The target was a transposase from Actinomycetes, or possibly just one domain of it. The site was a largely helical surface and its neighbouring loops, with hydrophobic side chains flanked by charged ones.

Target sequence: MESMGKTKHRRPRRSFTPEFKAEIVGLCRRGDRSIGQVAKDFELTGTVVRDWVKQARVTRASATG

The starting binder, an antibody Fv: VH: QVQLQESGPGLVKPSETLSLTCTVSGGSISGDHWTWIRQPPGKGLEWIGYISSDGITRYNPSLKSRVTISVDTSKSQFSLKLSSVTAADTAVYYCATGDDDLQPYLGIMDVWGHGTTVTVSS VL: DIQMTQSPSSVSASVGDRVTITCRASQGILSFLAWYQQKPGKAPKLLIYAASSLQSGVPSRFSGSGSGTDFTLTISSLQPEDFATYYCQQVVLAPFTFGQGTKVEIK

Backbone model:
């Protein structure tokens, strides 16, 4: 049966803290690992990590204003 | 809460395969990273590897692909096989995991088994 | 691999003493560091995660600090139950390596 055809892999069940997201973004900003490699290393999706990196740029720009 | 217990032979001959099982009780085996750690006599802790509930495995490269970690969700068990053992593999072996609050930190473990001693000897 | 080096290898101290243990990573690990306590014949017990976050049920006399490469575990007033071996562990990049341990002994 081709039920939903949606995501077959569960995302982490718990919310990530802002502190943890900042650490992940920090790893990406250091440049010694790509977003894809960071996602693999922490069992996240590339989409989630990219979203966190994008959000950090938006949040930083807004907060400095 | 979640409880872990190692089981398996305490004596293994050189060149054979060390095989251990960790039985998970008081909770579900899904949702965590299921880890093996070892500690040679009088020495420190060495991370062996883990298997996630989704079947993703990660192994210490120092064990040169001698390691297989697997999970049997129907038995609430995960296992370690270490092939071609030598005296250097003599250690206390622990199974361990991190709870939901630690889940993003894949290597951090707050639930440990009691440890089982494995001696590699002729 | 990231090597974790603990200092000192052992410390002899009295009840009530302030004890400081350091851990140095061979490369930057941000705050992806944990501290464990291990008593003879027992499994390790998690004390600190994320460099400075106190695990539930751990007494407040334990604290962690540092980021990057240099980290410290402090016991503000040593108690009889604190005589044990302490390990740091980096969790930024597999293999998730431990320091070699620091044994805290009764003087």
């Amino acid at each position: 049966m081709e039920s939903m055809g949606k995501t077959k892999h569960r995302r982490p069940r718990r919310s990530f803290t802002p502190e943890f997201k900042a650490e992940i973004v920090g790893l990406c900003r250091r440049g010694d690992r790509s977003i894809g490699q960071v996602a693999k290393d922490f069992e996240l999706t590339g989409t989630v990590v990219r979203d966190w990196v994008k959000q950090a740029r938006v949040t930083r720009a807004s907060a400095t204003g | 809460q979640v409880q872990l217990q190692e089981s398996g032979p305490g004596l293994v001959k050189p060149s054979e395969t060390l095989s251990l099982t960790c039985t998970v009780s008081g909770g579900s085996i899904s949702g965590d990273h299921w880890t093996w750690i070892r500690q040679p006599p009088g020495k420190g802790l060495e991370w062996i590897g883990y298997i996630s509930s989704d079947g993703i495995t990660r192994y210490n490269p120092s064990l040169k692909s001698r390691v297989t970690i697997s999970v049997d969700t129907s038995k609430s068990q995960f296992s370690l096989k270490l092939s071609s053992v030598t005296a250097a593999d003599t250690a206390v072996y622990y199974c361990a995991t991190g709870d939901d609050d630690l889940q993003p930190y894949l290597g951090i473990m707050d639930v440990w088994g009691h440890g089982t001693t494995v001696t590699v000897s002729s | 691999d990231i090597q974790m080096t603990q200092s000192p290898s052992s410390v002899s101290a009295s009840v009530g003493d302030r004890v400081t243990i350091t851990c140095r990573a061979s490369q930057g690990i941000l705050s992806f560091l944990a501290w464990y306590q291990q008593k003879p014949g027992k499994a390790p017990k998690l004390l600190i995660y994320a460099a400075s976050s106190l695990q539930s049920g751990v007494p407040s006399r334990f604290s962690g600090s540092g980021s990057g490469t240099d980290f410290t575990l402090t016991i503000s007033s040593l108690q009889p139950e604190d005589f044990a071996t302490y390990y740091c562990q980096q969790v930024v990049l597999a293999p998730f390596t431990f320091g070699q341990g620091t044994k805290v002994e009764i003087k």

All structures and outcomes here were computed, and none was tested at the bench. Numbering runs sequentially along each chain rather than following an antibody scheme. Binder residues are marked VH or VL, and unmarked residues are the target's.

The first mutant carried VH Y105R, in CDR-H3, where the tyrosine had rested against Phe20. Predicted target binding was diminished. The mutant could not be placed reliably, but a flexible, charged arginine was presumably a poor substitute for a ring beside a phenylalanine.

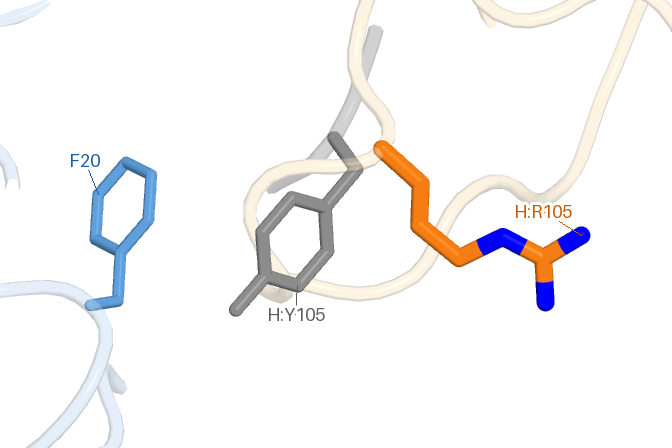
VH Y105R beside Phe20, with the old side chain in gray, the new one in orange and target residues in blue. The close-ups each come from a single predicted structure, whose polar contacts are dashed; only those that persist from model to model count as bonds in the text.

Next came VH R58W with VL V92E. In CDR-H2, VH Arg58 had hydrogen-bonded to the backbone of Lys40 and Asp41 and leaned on Asp41. In CDR-L3, VL Val92 had touched Leu27 and made a backbone hydrogen bond to Arg33. If these edits were made, binding would probably be severely compromised. No dependable pose emerged. Tryptophan cannot reproduce arginine's spread of hydrogen-bond donors, and glutamate would put a charge beside a leucine, so either could have been responsible.

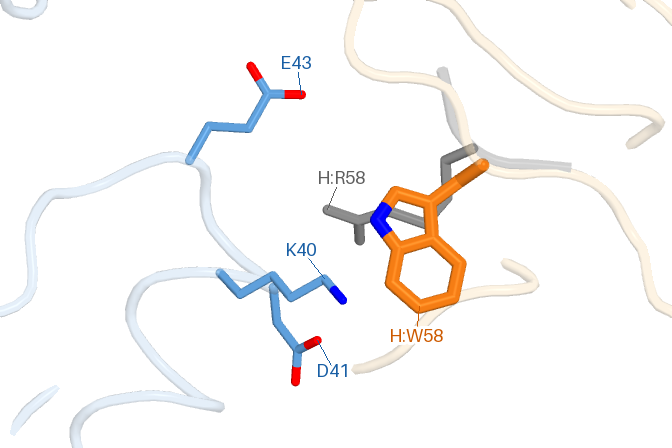
VH R58W overlaid on the earlier pose, with Lys40, Asp41 and Glu43.

VH R58Y replaced the same arginine, this time alongside VL S31F in CDR-L1, where the serine had a backbone hydrogen bond to Glu23. When introduced into this binder, the pair was predicted to impair binding greatly. The pose was again uncertain. Both mutants with an aromatic at VH 58 had suffered, which suggested that the arginine mattered, though neither isolated it.

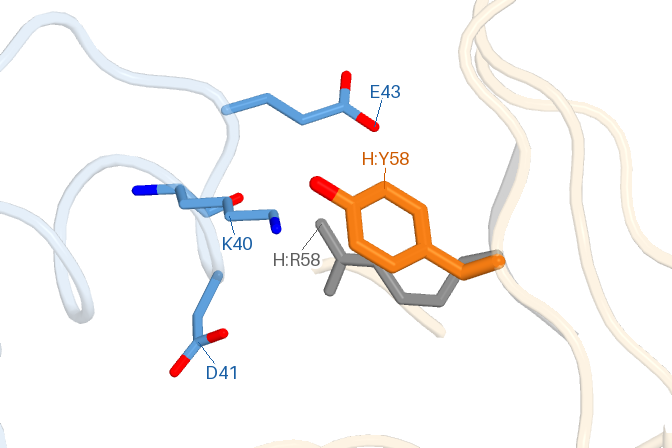
VH R58Y overlaid on the earlier pose, with Lys40, Asp41 and Glu43.

VH G98T changed a glycine at the base of CDR-H3 that had no persistent contact with the target. Predicted binding was enhanced, and this became the running best. The threonine made no lasting contact either, but the pose shifted. A beta-branched residue restricts the backbone far more than glycine does, so it may have helped by shaping the loop.

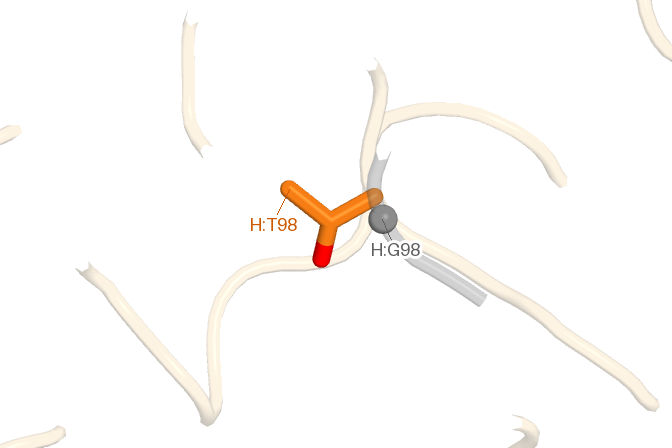
VH G98T, with no target residue close enough to draw.

On that background, VH L102D was combined with VL L30S. VH Leu102, in CDR-H3, had no regular target partner, whereas VL Leu30, in CDR-L1, lay across Glu23, Gly26 and Leu27. With these edits, binding would probably be badly compromised. There was no trustworthy pose to inspect. Serine may have been too short to cover that stretch of helix, or the new aspartate may have disturbed CDR-H3.

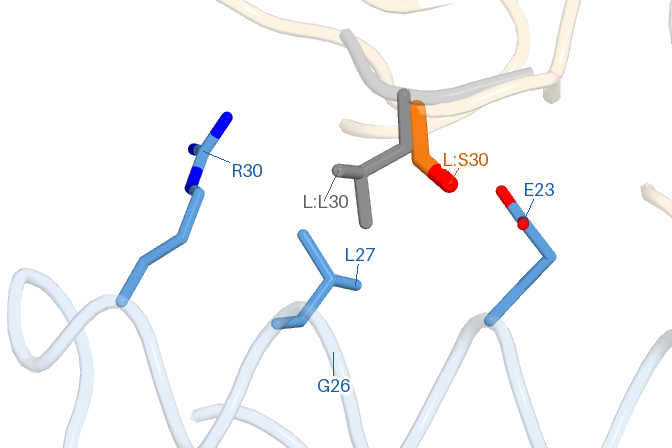
VL L30S overlaid on the earlier pose, with the target's Glu23, Gly26, Leu27 and Arg30.

Another mutant paired VH L106V with VL L30D, altering the CDR-H3 leucine that sat against Phe42 and Glu43 and the CDR-L1 leucine over Glu23, Gly26 and Leu27. Together they were predicted to impair binding sharply, and the complex could not be modelled with confidence. Both edits shortened a contacting side chain, and the aspartate would also have brought negative charge near Glu23. Their shares of the loss could not be separated.

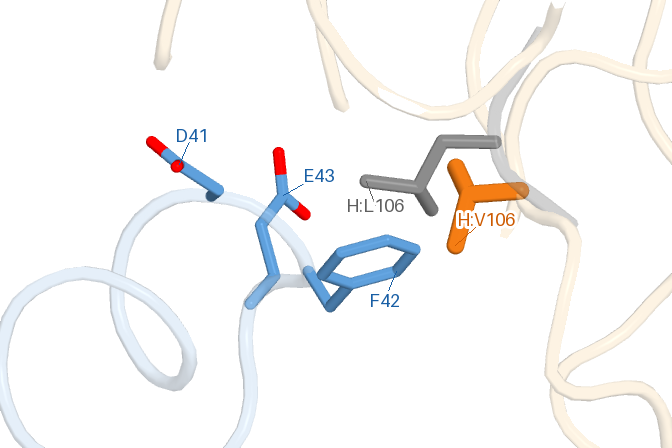
VH L106V overlaid on the earlier pose, with Asp41, Phe42 and Glu43.

VL L30R was then tried alone, again replacing the leucine over Glu23, Gly26 and Leu27. Modelled binding was enhanced, making this the running best. The arginine kept those contacts and added a salt bridge to Glu23, while VL Ser31 gained a further hydrogen bond to the same glutamate. Its long aliphatic stem probably stood in for leucine while its tip paired with the acid. Serine and aspartate would have offered neither the length nor the positive charge.

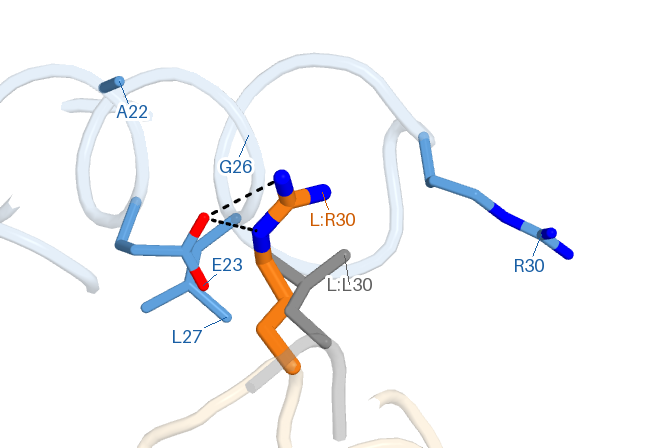
VL L30R with the target's Ala22, Glu23, Gly26, Leu27 and Arg30.

VH S52N and VL V91L came together. VH Ser52, in CDR-H2, had only grazed Glu43, and VL Val91, in CDR-L3, had only grazed Phe42. If both were made, binding would probably be improved, so the pair joined the running best. VH Asn52 hydrogen-bonded to Glu43, although VH Ile56 lost its contact with that residue, and VL Leu91 remained marginal to Phe42. The longer reach of the amide was a plausible explanation, but neither edit was tested alone.

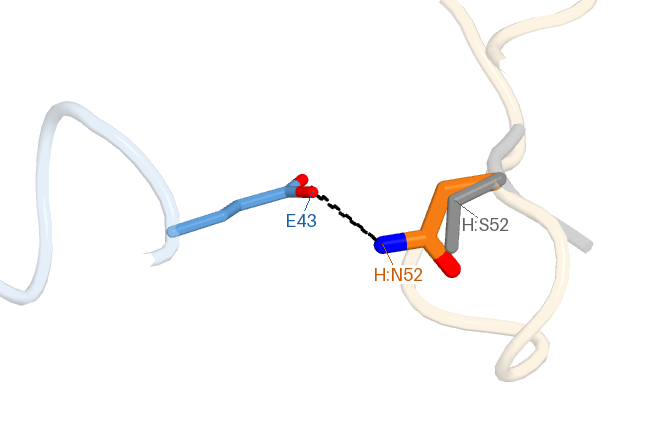
VH S52N with Glu43.

VH M109L replaced a CDR-H3 methionine that made no consistent target contact. When introduced, it had essentially no effect on predicted binding and was not kept. The leucine also stayed out of the interface, and a hydrogen bond that appeared between VH Gln103 and Arg13 brought no evident benefit.

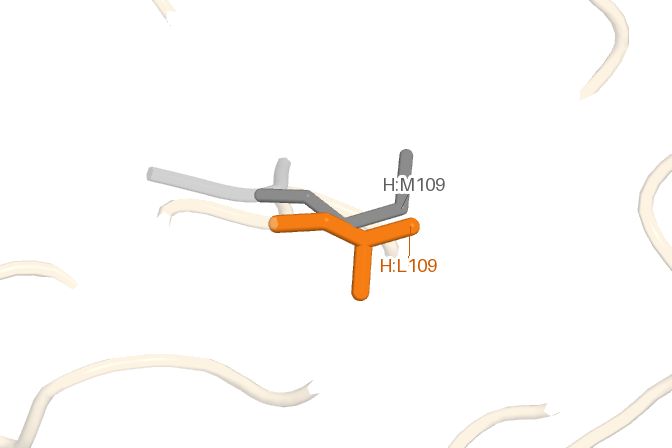
VH M109L, with no target residue near enough to show.

VH L106V returned by itself, shortening the leucine against Phe42 and Glu43. Predicted binding was diminished. Valine still touched both residues, and VH Asn52 picked up packing against Glu43, but VH Arg58 lost its packing on Asp41 and its hydrogen bond to that backbone. The shorter, branched side chain may have changed how this segment seated against the binder, at a neighbour's expense.

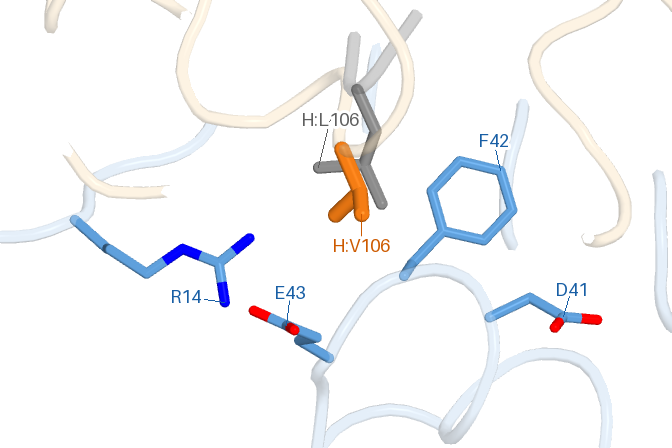
VH L106V with Arg14, Asp41, Phe42 and Glu43.

VH S30G removed a CDR-H1 side chain that had just brushed Arg11. With this edit, binding would probably be almost untouched, and the running best stood. The glycine brushed His9 instead, so there seemed to be little at stake at this edge of the interface.

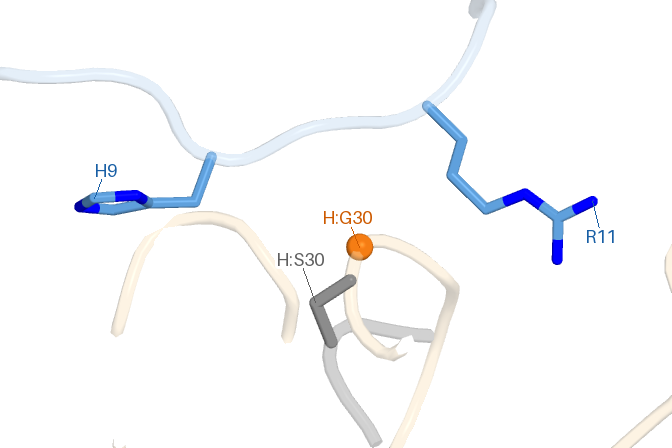
VH S30G with His9 and Arg11.

VH D32N in CDR-H1 was paired with VH I108L in CDR-H3, and neither original residue had a stable target contact. Introduced together, they had no clear effect on predicted binding and were left behind. Neither replacement engaged the target, which probably explained why removing a charge and reshaping a hydrophobic side chain mattered so little.

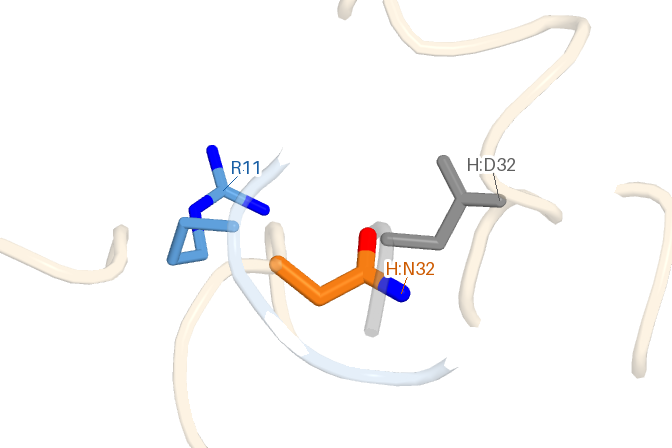
VH D32N with Arg11.

VH I108L was also tried singly, at the same non-contacting isoleucine. Computed binding was preserved, and the running best was unchanged. The leucine found no partner, while VL Leu93 came against Asp41 without an apparent payoff.

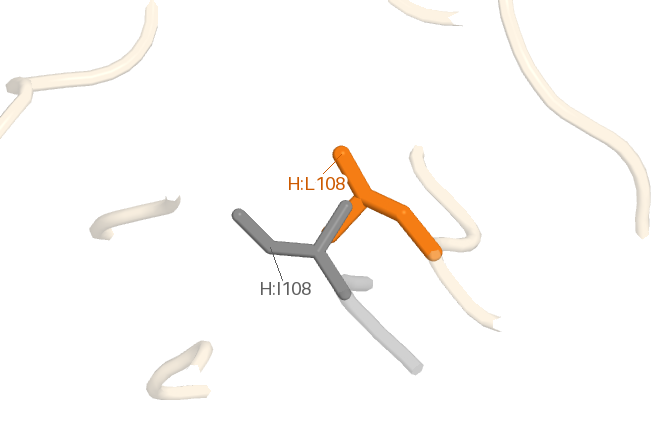
VH I108L, with no target residue within drawing range.

VH S53T added a methyl group to a CDR-H2 serine that had lightly touched Arg11. If it were made, binding would probably stay about the same, and it was not adopted. The threonine held no regular contact, suggesting that the original one had been dispensable.

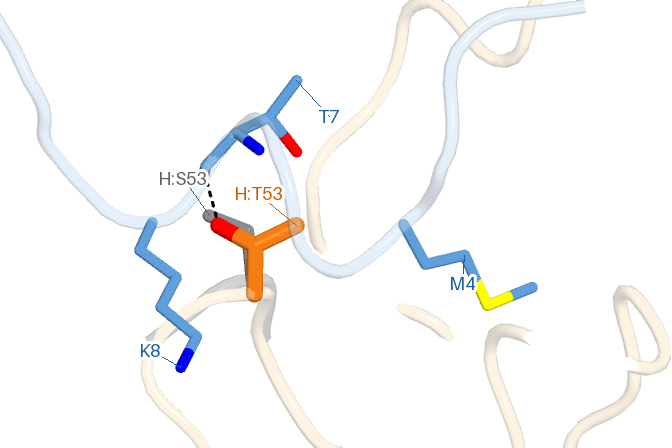
VH S53T with Met4, Thr7 and Lys8, the old binder overlaid on the new pose.

VH D100E was combined with VL V92F. In the running best, VH Asp100 of CDR-H3 formed a salt bridge with Arg11, having started out against Arg14, and VL Val92 now only skimmed Arg33, Asp41 and Phe42. The pair was predicted to impair binding heavily. VH Glu100 lost the salt bridge despite keeping its charge. VL Phe92 packed against Leu27 and Arg33, VH Arg58 gained a salt bridge to Glu43, and VL Leu93 met Asp41. However, VL Ser31 lost its hydrogen bonds to Glu23, and VL Phe32 lost contact with Ile24. The bulky ring may have displaced CDR-L1, or the longer acid may have fitted poorly. Either way, the new contacts apparently did not repay the losses.

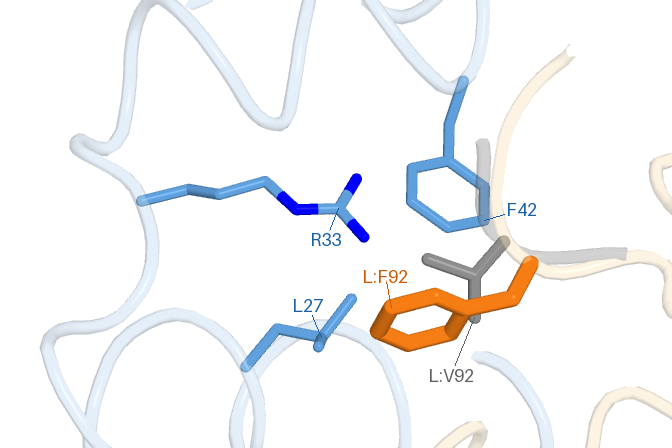
VL V92F with Leu27, Arg33 and Phe42.

VH D32N was tried on its own, neutralising the CDR-H1 aspartate that had no settled target partner. Predicted binding was preserved, and the edit was not retained. The asparagine made no steady contact either, consistent with its showing alongside VH I108L.

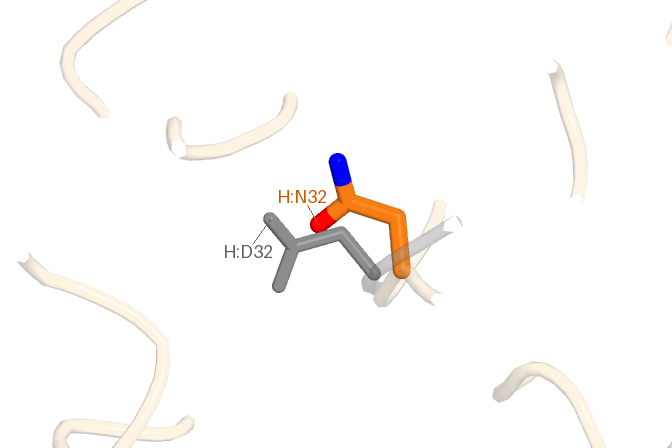
VH D32N, the old binder overlaid on the new pose, with no target residue close enough to draw.

The best design overall carried VH S52N and G98T with VL L30R and V91L. It was predicted to bind far better than the starting Fv, with moderate confidence in the modelled interface.

Its sequence: VH: QVQLQESGPGLVKPSETLSLTCTVSGGSISGDHWTWIRQPPGKGLEWIGYINSDGITRYNPSLKSRVTISVDTSKSQFSLKLSSVTAADTAVYYCATTDDDLQPYLGIMDVWGHGTTVTVSS VL: DIQMTQSPSSVSASVGDRVTITCRASQGIRSFLAWYQQKPGKAPKLLIYAASSLQSGVPSRFSGSGSGTDFTLTISSLQPEDFATYYCQQLVLAPFTFGQGTKVEIK

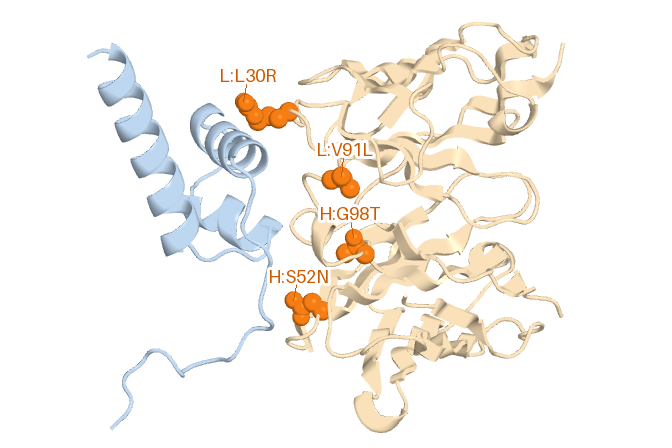
The whole final complex, with the target in pale blue, the binder in pale orange and side chains that differ from the start as orange spheres.

Taken together, the predictions favored a hydrophobic centre with well-matched polar partners around it. VH Pro104 covered Phe16 and Phe20, VH Tyr105 met Phe20, VH Leu106 lay on Phe42 and Glu43, and VL Phe32 spanned Phe20, Glu23, Ile24, Leu27 and Phe42. Of these positions, VH 105 preferred its ring to arginine, and VH 106 preferred leucine to valine.

The target's acids were best served by positive charge and hydrogen-bond donors: a long, basic side chain at VL 30 and serine at VL 31 for Glu23, and VH His33, Tyr50 and Asn52 for Glu43. VH Arg58 held the backbone of Lys40 and Asp41, while VH Asp100 paired with Arg11. Away from the contacts, threonine was favored over glycine at VH 98, whereas modest swaps at VH 30, 32, 53, 108 and 109 made little difference.

The models also argued for caution with aromatics at VH 58 or VL 31, short polar residues at VL 30, glutamate or phenylalanine at VL 92, aspartate at VH 102 and a longer acid at VH 100, although each of those was seen only alongside another edit.